Q: What is the target, and where does the binder sit?

A: It is a DUF2384 domain-containing protein from Nocardioides, possibly just one domain of it. The site is largely helical, with a hydrophobic patch bordered by polar residues and loops.

Q: Here is the target: MHPYFAAIGPFYDEQGAAHWLGNITPRELERRRDRHQVLAMQTLDGTWLFPAWQLTPDGHVLLPLLPALRALAGLDRWLAGAWLINGHPALDGQSPRQALSGGADPKWIATLALQDQNSMVS

And the starting design, an 88-residue minibinder: QAKLSKEDRAKIFIKIVFRFYAKRNGIEVSEELEKEFLEFFEKKIKEKFGLSPGDSDSKFSKLLLSGESIKFIKKIFKEFLEERKKKQ

In silico complex, binder last:
Amino acid sequence: MHPYFAAIGPFYDEQGAAHWLGNITPRELERRRDRHQVLAMQTLDGTWLFPAWQLTPDGHVLLPLLPALRALAGLDRWLAGAWLINGHPALDGQSPRQALSGGADPKWIATLALQDQNSMVS
Amino acid sequence: QAKLSKEDRAKIFIKIVFRFYAKRNGIEVSEELEKEFLEFFEKKIKEKFGLSPGDSDSKFSKLLLSGESIKFIKKIFKEFLEERKKKQ
């Protein structure tokens, strides 16, 4: 098992993710994935994986996550996932995931994401 | 799902950042190359910050929380590439 699975998972495959998002069609899931409206990454053999922690019981992606997903859209998908679950100095050691679940301002988290992405690519 | 320590998650993040930079530089990354980079990176942390006996299990996670982590990883990646070029 790739160590990235243990860090970012557990995951749903496409069928599981579509089910939890309210039984949306495969094409609608693809559209949301491509528009960065859901966190997704792809294995080397082309399988799409969706971290389970983002899915709320009411059939949605955690709404505060969406601005960060948009901010991270230019970054490698596995790196975006890793960024979201690692402790961050601006968040007193909380991960962006933890901070968003705890009510942190989604715009502030998206700003951190853009700053870190710019530092990586510049 | 296995429980990962903060240090294990930090190592994985650094490996993913390494893969990101390697891909941008046209370098194919094996598990062996990731290990070489991580060992090189650990040496650089020791040189920059020194080590006390209690820091060995948290050095990567402490770096990530320092506020300088991205700049440091980027610098060490460049140094790693230069060392590989000199030896090839």
């Amino acid at each position: 098992m790739h160590p990235y699975f243990a860090a970012i998972g557990p995951f749903y495959d496409e069928q599981g993710a579509a089910h939890w998002l309210g039984n949306i069609t495969p094409r609608e899931l693809e559209r949301r994935r491509d528009r960065h409206q859901v966190l997704a990454m792809q294995t080397l053999d082309g399988t799409w994986l969706f971290p389970a922690w983002q899915l709320t019981p009411d059939g949605h992606v955690l709404l505060p996550l969406l601005p960060a997903l948009r901010a991270l859209a230019g970054l490698d998908r596995w790196l975006a996932g890793a960024w979201l679950i690692n402790g961050h100095p601006a968040l007193d050691g909380q991960s962006p995931r933890q901070a968003l679940s705890g009510g942190a301002d989604p715009k502030w988290i998206a700003t951190l994401a853009l700053q870190d992405q710019n530092s990586m690519v510049s | 799902q296995a429980k990962l320590s903060k240090e294990d998650r930090a190592k994985i993040f650094i490996k993913i950042v390494f893969r990101f930079y390697a891909k941008r530089n046209g370098i194919e990354v094996s598990e062996e190359l990731e290990k070489e980079f991580l060992e090189f990176f650990e040496k650089k942390i020791k040189e920059k910050f020194g080590l006390s006996p209690g820091d060995s299990d948290s050095k990567f996670s402490k770096l990530l929380l320092s506020g300088e982590s991205i700049k440091f990883i980027k610098k060490i990646f460049k140094e790693f590439l230069e060392e590989r070029k000199k030896k090839q």

What are your answers based on?

A: Every structure and effect here comes from a computational model, with nothing measured. Each mutant is built from the running best binder and compared with it.

Q: Binder Arg9, in helix 1, grazes target Ile85 and Asn86. Does R9K undermine what the starting design already does well?

A: No, it is predicted to build on it, and becomes the running best. Lysine keeps the charge and the same faint contacts, leaving the gain unexplained.

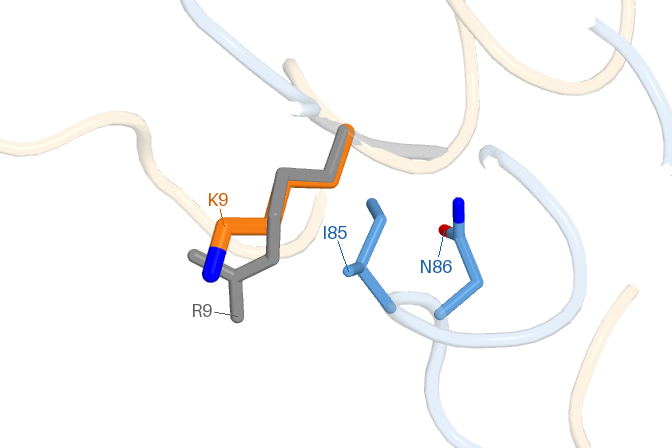
R9K beside target Ile85 and Asn86, with the old side chain gray, the new one orange and target residues blue. Only one of the repeated predictions is pictured each time, with dashes for its possible hydrogen bonds; the text counts only contacts that most of the models share.

Q: Binder Ile16 rests against target Tyr4, Trp78 and Leu79. I'm tempted to drop I16L from the panel. Would that mean missing a better binder?

A: Yes, keep it; predicted binding improves, and it carries forward. Leucine meets the same three residues, though a few contacts elsewhere disappear. Branching farther from the backbone may suit both the helix and this hydrophobic patch.

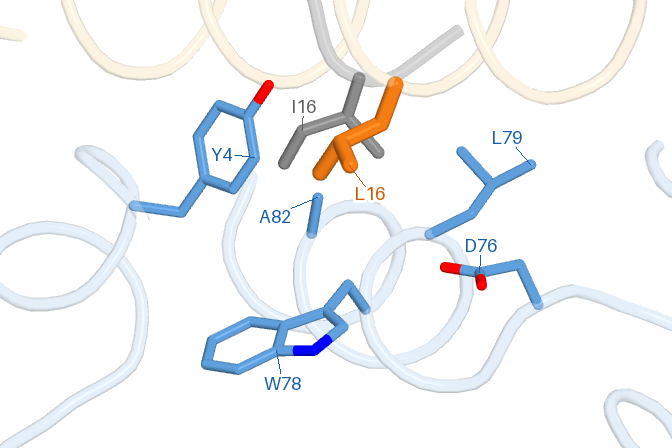
I16L with target Tyr4, Trp78 and Leu79.

Q: Binder Lys15 only brushes target Tyr4. Is K15A something I'd regret ordering, binding-wise?

A: No, it improves predicted binding and joins the running best. Alanine also just brushes Tyr4, so the benefit may come from its preference for helices.

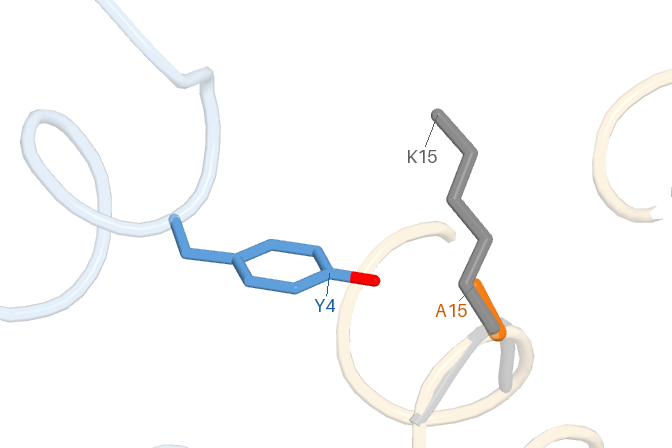
K15A near target Tyr4.

Q: Binder Phe13 nestles among target Leu79, Ala82, Trp83 and Met120. Does F13Y undermine that?

A: No, it keeps pace in the prediction, and Phe13 stays. Tyrosine reaches the same partners, suggesting that the ring matters and the hydroxyl adds little.

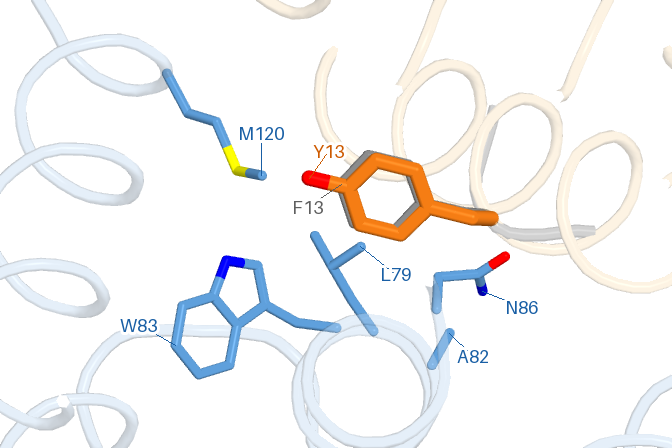
F13Y among target Leu79, Ala82, Trp83 and Met120.

Q: Binder Ile70, in helix 4, contacts target Asp116, Ser119 and Met120. Would dropping I70V mean missing a better binder?

A: No, drop it; predicted binding declines. Valine keeps Ser119 and Met120 but loses Asp116, probably because it is one carbon smaller.

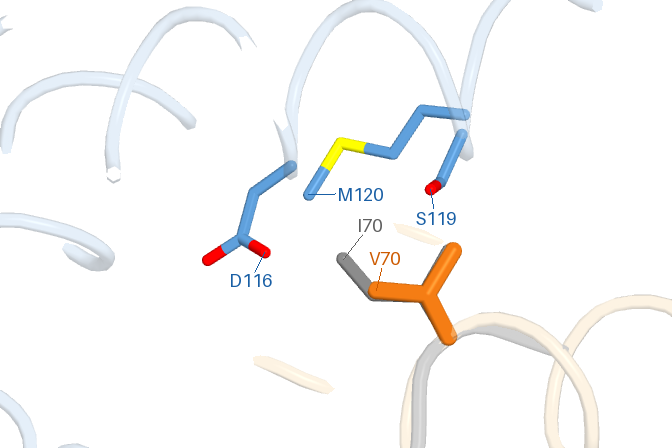
I70V with target Asp116, Ser119 and Met120.

Q: Binder Ala15 lightly touches target Tyr4, and binder Gly67, in a loop, grazes target Pro89. Would I regret ordering A15Y with G67I?

A: Probably; predicted binding gets far worse. Tyr15 hydrogen-bonds to and leans on target Tyr4, while Ile67 finds no steady partner. Binder Glu34 loses its hydrogen bond to Tyr4, and binder Phe13 and Leu64 lose target Met120 and Asn86, respectively. Crowding or a stiffened loop could be responsible; neither substitution is isolated.

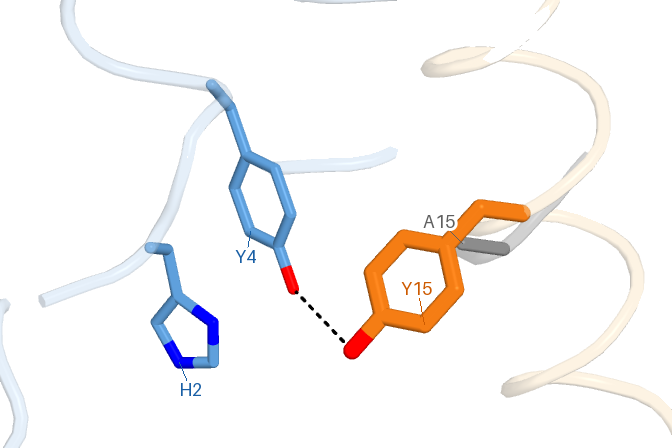
A15Y near target His2 and Tyr4.

Q: The backbone of binder Ala10 hydrogen-bonds to target Asn86. Does A10R undermine the running best?

A: Yes, severely, according to the model. Arginine still hydrogen-bonds to Asn86, but binder Leu64 loses contact with that residue. A long side chain may crowd this close approach.

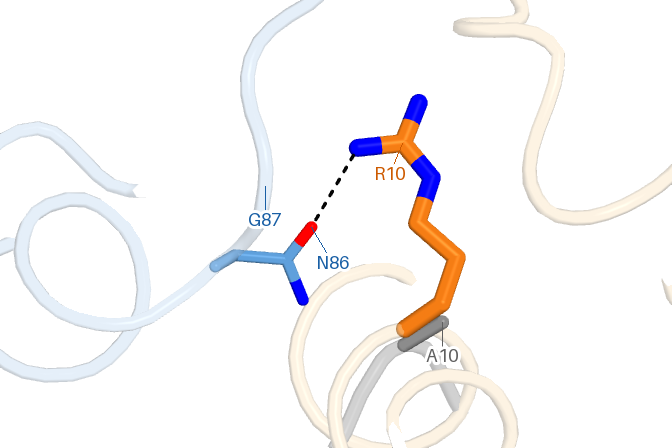
A10R beside target Asn86 and Gly87.

Q: Binder Arg24 skims target Val121. If I skip R24F, am I missing a better binder?

A: No, binding is expected to decline. Phenylalanine makes equally little contact, so the ring seems to gain no real burial. The contacts don't explain the decline.

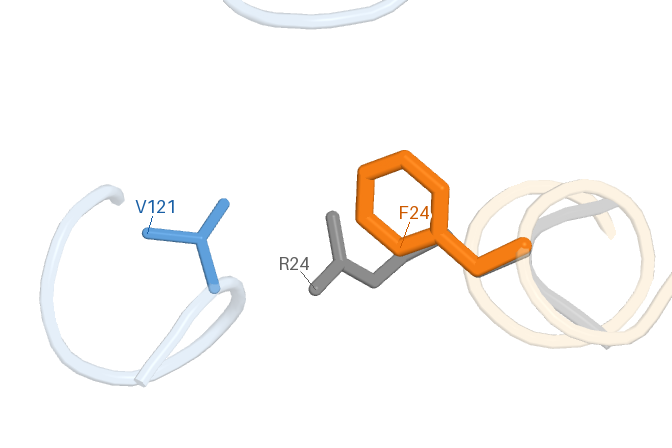
R24F near target Val121.

Q: Back to binder Phe13, against target Leu79, Ala82, Trp83 and Met120. Would I regret ordering F13T?

A: Probably; predicted binding falls sharply. Threonine trades all four contacts for a hydrogen bond to target Asn86. The binder shifts, and its Lys9 and Ala10 lose their backbone bonds to Asn86. A small polar residue apparently cannot fill the space either aromatic ring occupies.

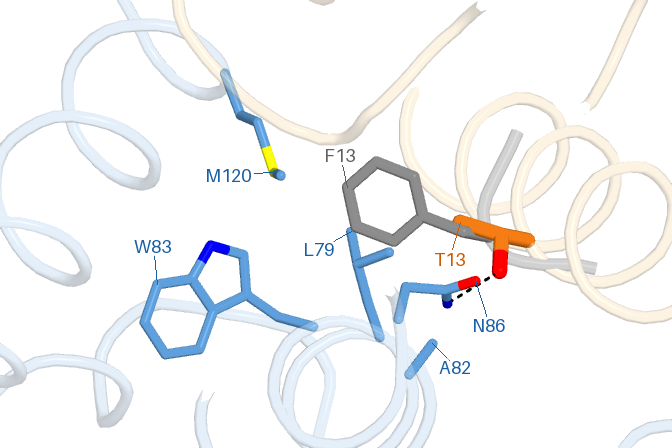
F13T with target Leu79, Ala82, Trp83, Asn86 and Met120.

Q: Binder Leu4 touches target Ala6 and Ala7, and binder Ile12 touches target Pro3 and Tyr4. Does L4K with I12V undermine the running best?

A: No, the pair is predicted to build on it, and both carry forward. Lys4 has no steady contact, while Val12 keeps its partners and adds target Ala7. Binder Lys9 also reaches Ala7, and binder Glu34 settles against Tyr4. The fit may be closer, but neither substitution can take the credit alone.

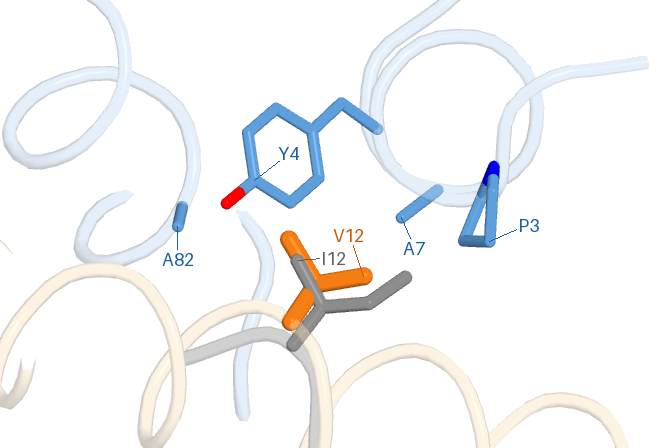
I12V with target Pro3, Tyr4 and Ala7.

Q: Binder Ser66, in helix 3, has no lasting target contact. I'm tempted to drop S66K. Would I miss a better binder?

A: No, it is modelled to bind about the same, so serine stays. Lysine merely grazes target Pro89, probably too lightly to matter.

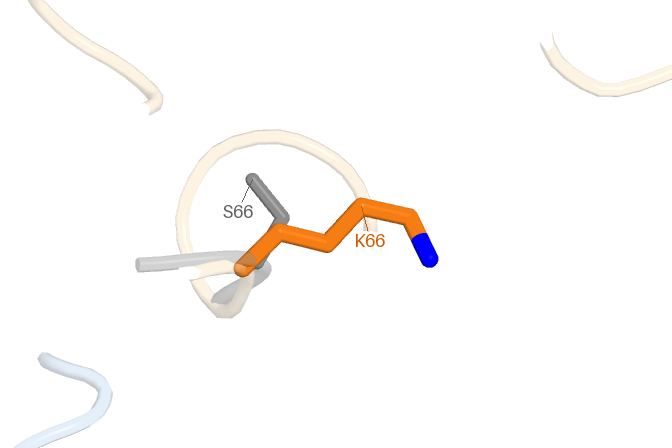
S66K, with no target residue close enough to be drawn.

Q: Binder Asp8 also lacks a steady partner. Is D8L an order I'd regret?

A: Not really; predicted binding is about unchanged, and Asp8 stays. Leucine gains target Pro3, Ala6 and Ala7, but these small side chains may bury too little of it to help.

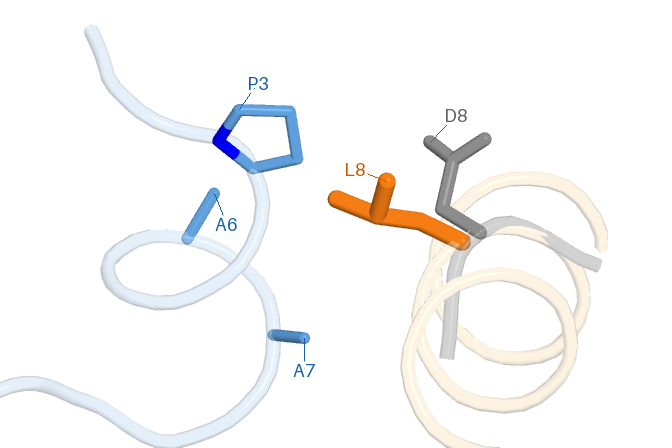
D8L beside target Pro3, Ala6 and Ala7.

Q: Binder Gly67 brushes target Pro89, and binder Ile70 meets target Asp116, Ser119 and Met120. Does G67P with I70M undermine that arrangement?

A: Yes, predicted binding drops steeply. Pro67 grazes Ser119 instead, Met70 loses Asp116, and binder Leu64 leaves target Asn86. Proline may constrain the loop, or methionine may fit poorly; their effects cannot be separated.

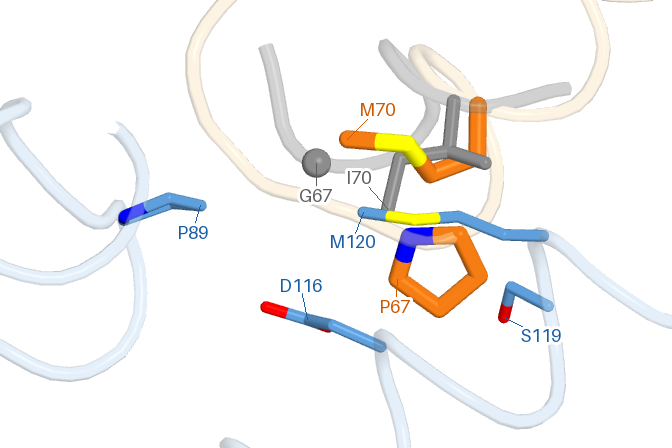
I70M and G67P with target Pro89, Asp116, Ser119 and Met120.

Q: Binder Gly54, in a loop, and Lys87, in helix 4, make no steady target contact. Would dropping G54K with K87N cost me a better binder?

A: No, predicted binding is about the same, and neither is adopted. Both replacements also stay clear of the target, which likely explains it.

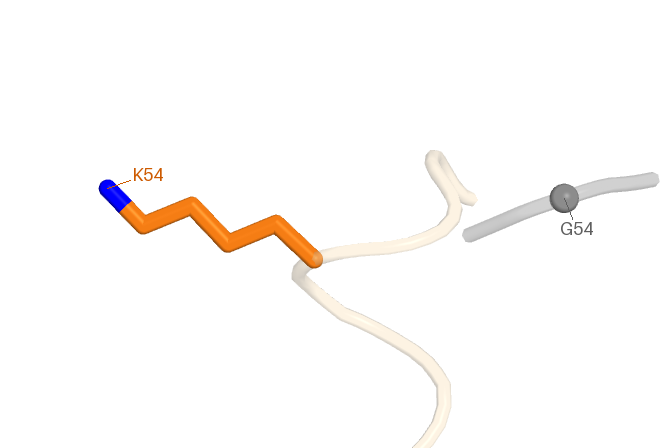
G54K, with the old binder laid onto the new pose and no target residue close enough to be drawn.

Q: Binder Val12 sits against target Pro3, Tyr4 and Ala7. Would I regret ordering V12Y?

A: Probably; binding is predicted to be much worse. Tyrosine keeps only Tyr4, and binder Glu34 no longer rests against that residue. The ring seems too bulky for a spot that accepts valine or isoleucine.

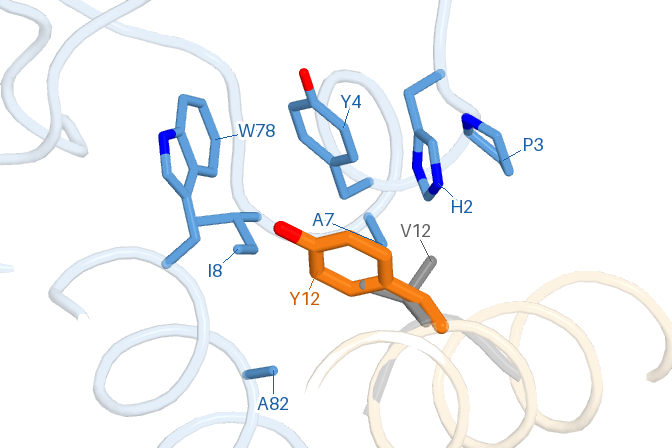
V12Y with target Pro3, Tyr4, Ala7 and their neighbours.

Q: Binder Lys74 hydrogen-bonds to the backbone of target Ser122. Does K74R undermine that?

A: No, it keeps pace in the model, and lysine stays. Arginine keeps that bond and adds one to target Ser119's backbone, perhaps gaining little because water competes for such bonds.

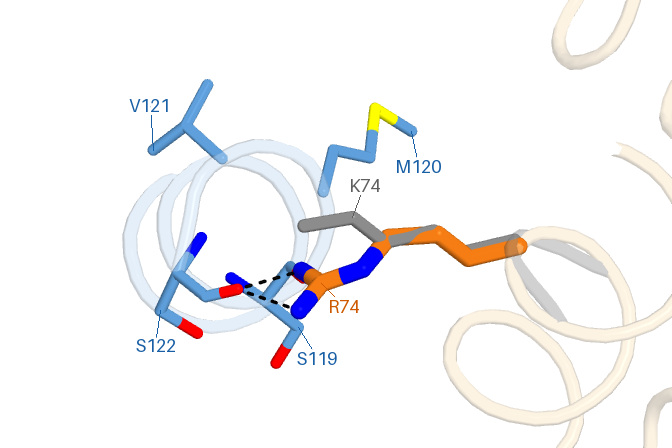
K74R near target Ser119 and Ser122.

Q: Binder Leu64, in helix 3, leans on target Asn86. Would leaving out L64H mean missing a better binder?

A: No, drop it; predicted binding declines. Histidine contacts target Pro89 instead, and binder Leu65 rearranges its contacts, losing target Gly87. Leucine's nonpolar shape may cover Asn86 better.

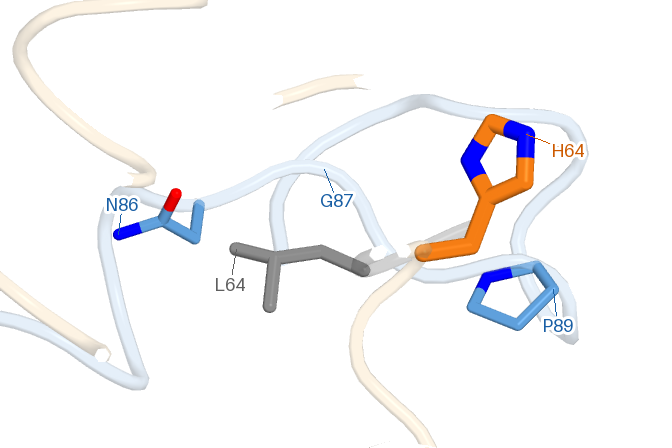
L64H with target Asn86, Gly87 and Pro89.

Q: Binder Ile70 spans target Asp116, Ser119 and Met120. Is I70L something I'd regret ordering?

A: Not really; expected binding is about level, and isoleucine stays. Leucine keeps all three partners, whereas valine and methionine miss Asp116, suggesting that reaching it matters.

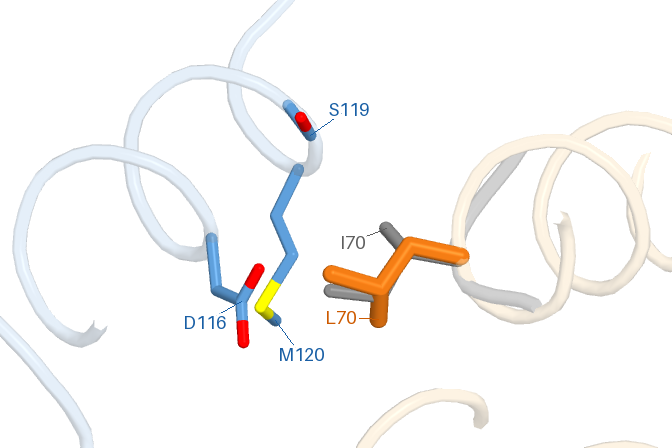
I70L with target Asp116, Ser119 and Met120.

Q: Which design comes out best overall?

A: The one carrying L4K, R9K, I12V, K15A and I16L, all in helix 1. It is predicted to bind far better than the start, with a confidently modelled interface.

Its sequence is: QAKKSKEDKAKVFIALVFRFYAKRNGIEVSEELEKEFLEFFEKKIKEKFGLSPGDSDSKFSKLLLSGESIKFIKKIFKEFLEERKKKQ

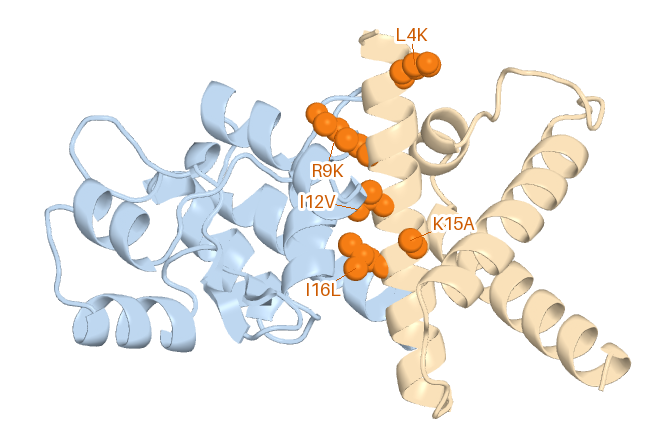
The final complex, with the target pale blue, the binder pale orange and side chains that differ from the start as orange spheres.

Q: What does this target want from a binder?

A: The predictions favor a closely fitted hydrophobic face on helix 1. That means an aromatic ring at binder position 13 against target Leu79, Ala82, Trp83 and Met120, leucine at 16 against target Tyr4, Trp78 and Leu79, and a compact aliphatic residue at 12. They also favor lysine at 9 and alanine at 10, whose backbones bond to target Asn86, and alanine at 15.

Around that face, the best model has binder Arg19 and Glu34 hydrogen-bonding to target Tyr4, binder Phe20 and Tyr21 against target Met120, and binder Leu65 along the target's Gly87 to Pro89 loop. Leucine is favored at binder position 64, and every mutant that loses its contact with target Asn86 fares worse. Position 70 suits isoleucine or leucine, and 74 either lysine or arginine.

The predictions discourage bulky residues at binder positions 10 and 12, a small polar one at 13, phenylalanine at 24 and valine at 70. Replacing binder Gly67 is suspect, though it is only changed in pairs. Extra contacts at the rim bring no predicted gain on their own.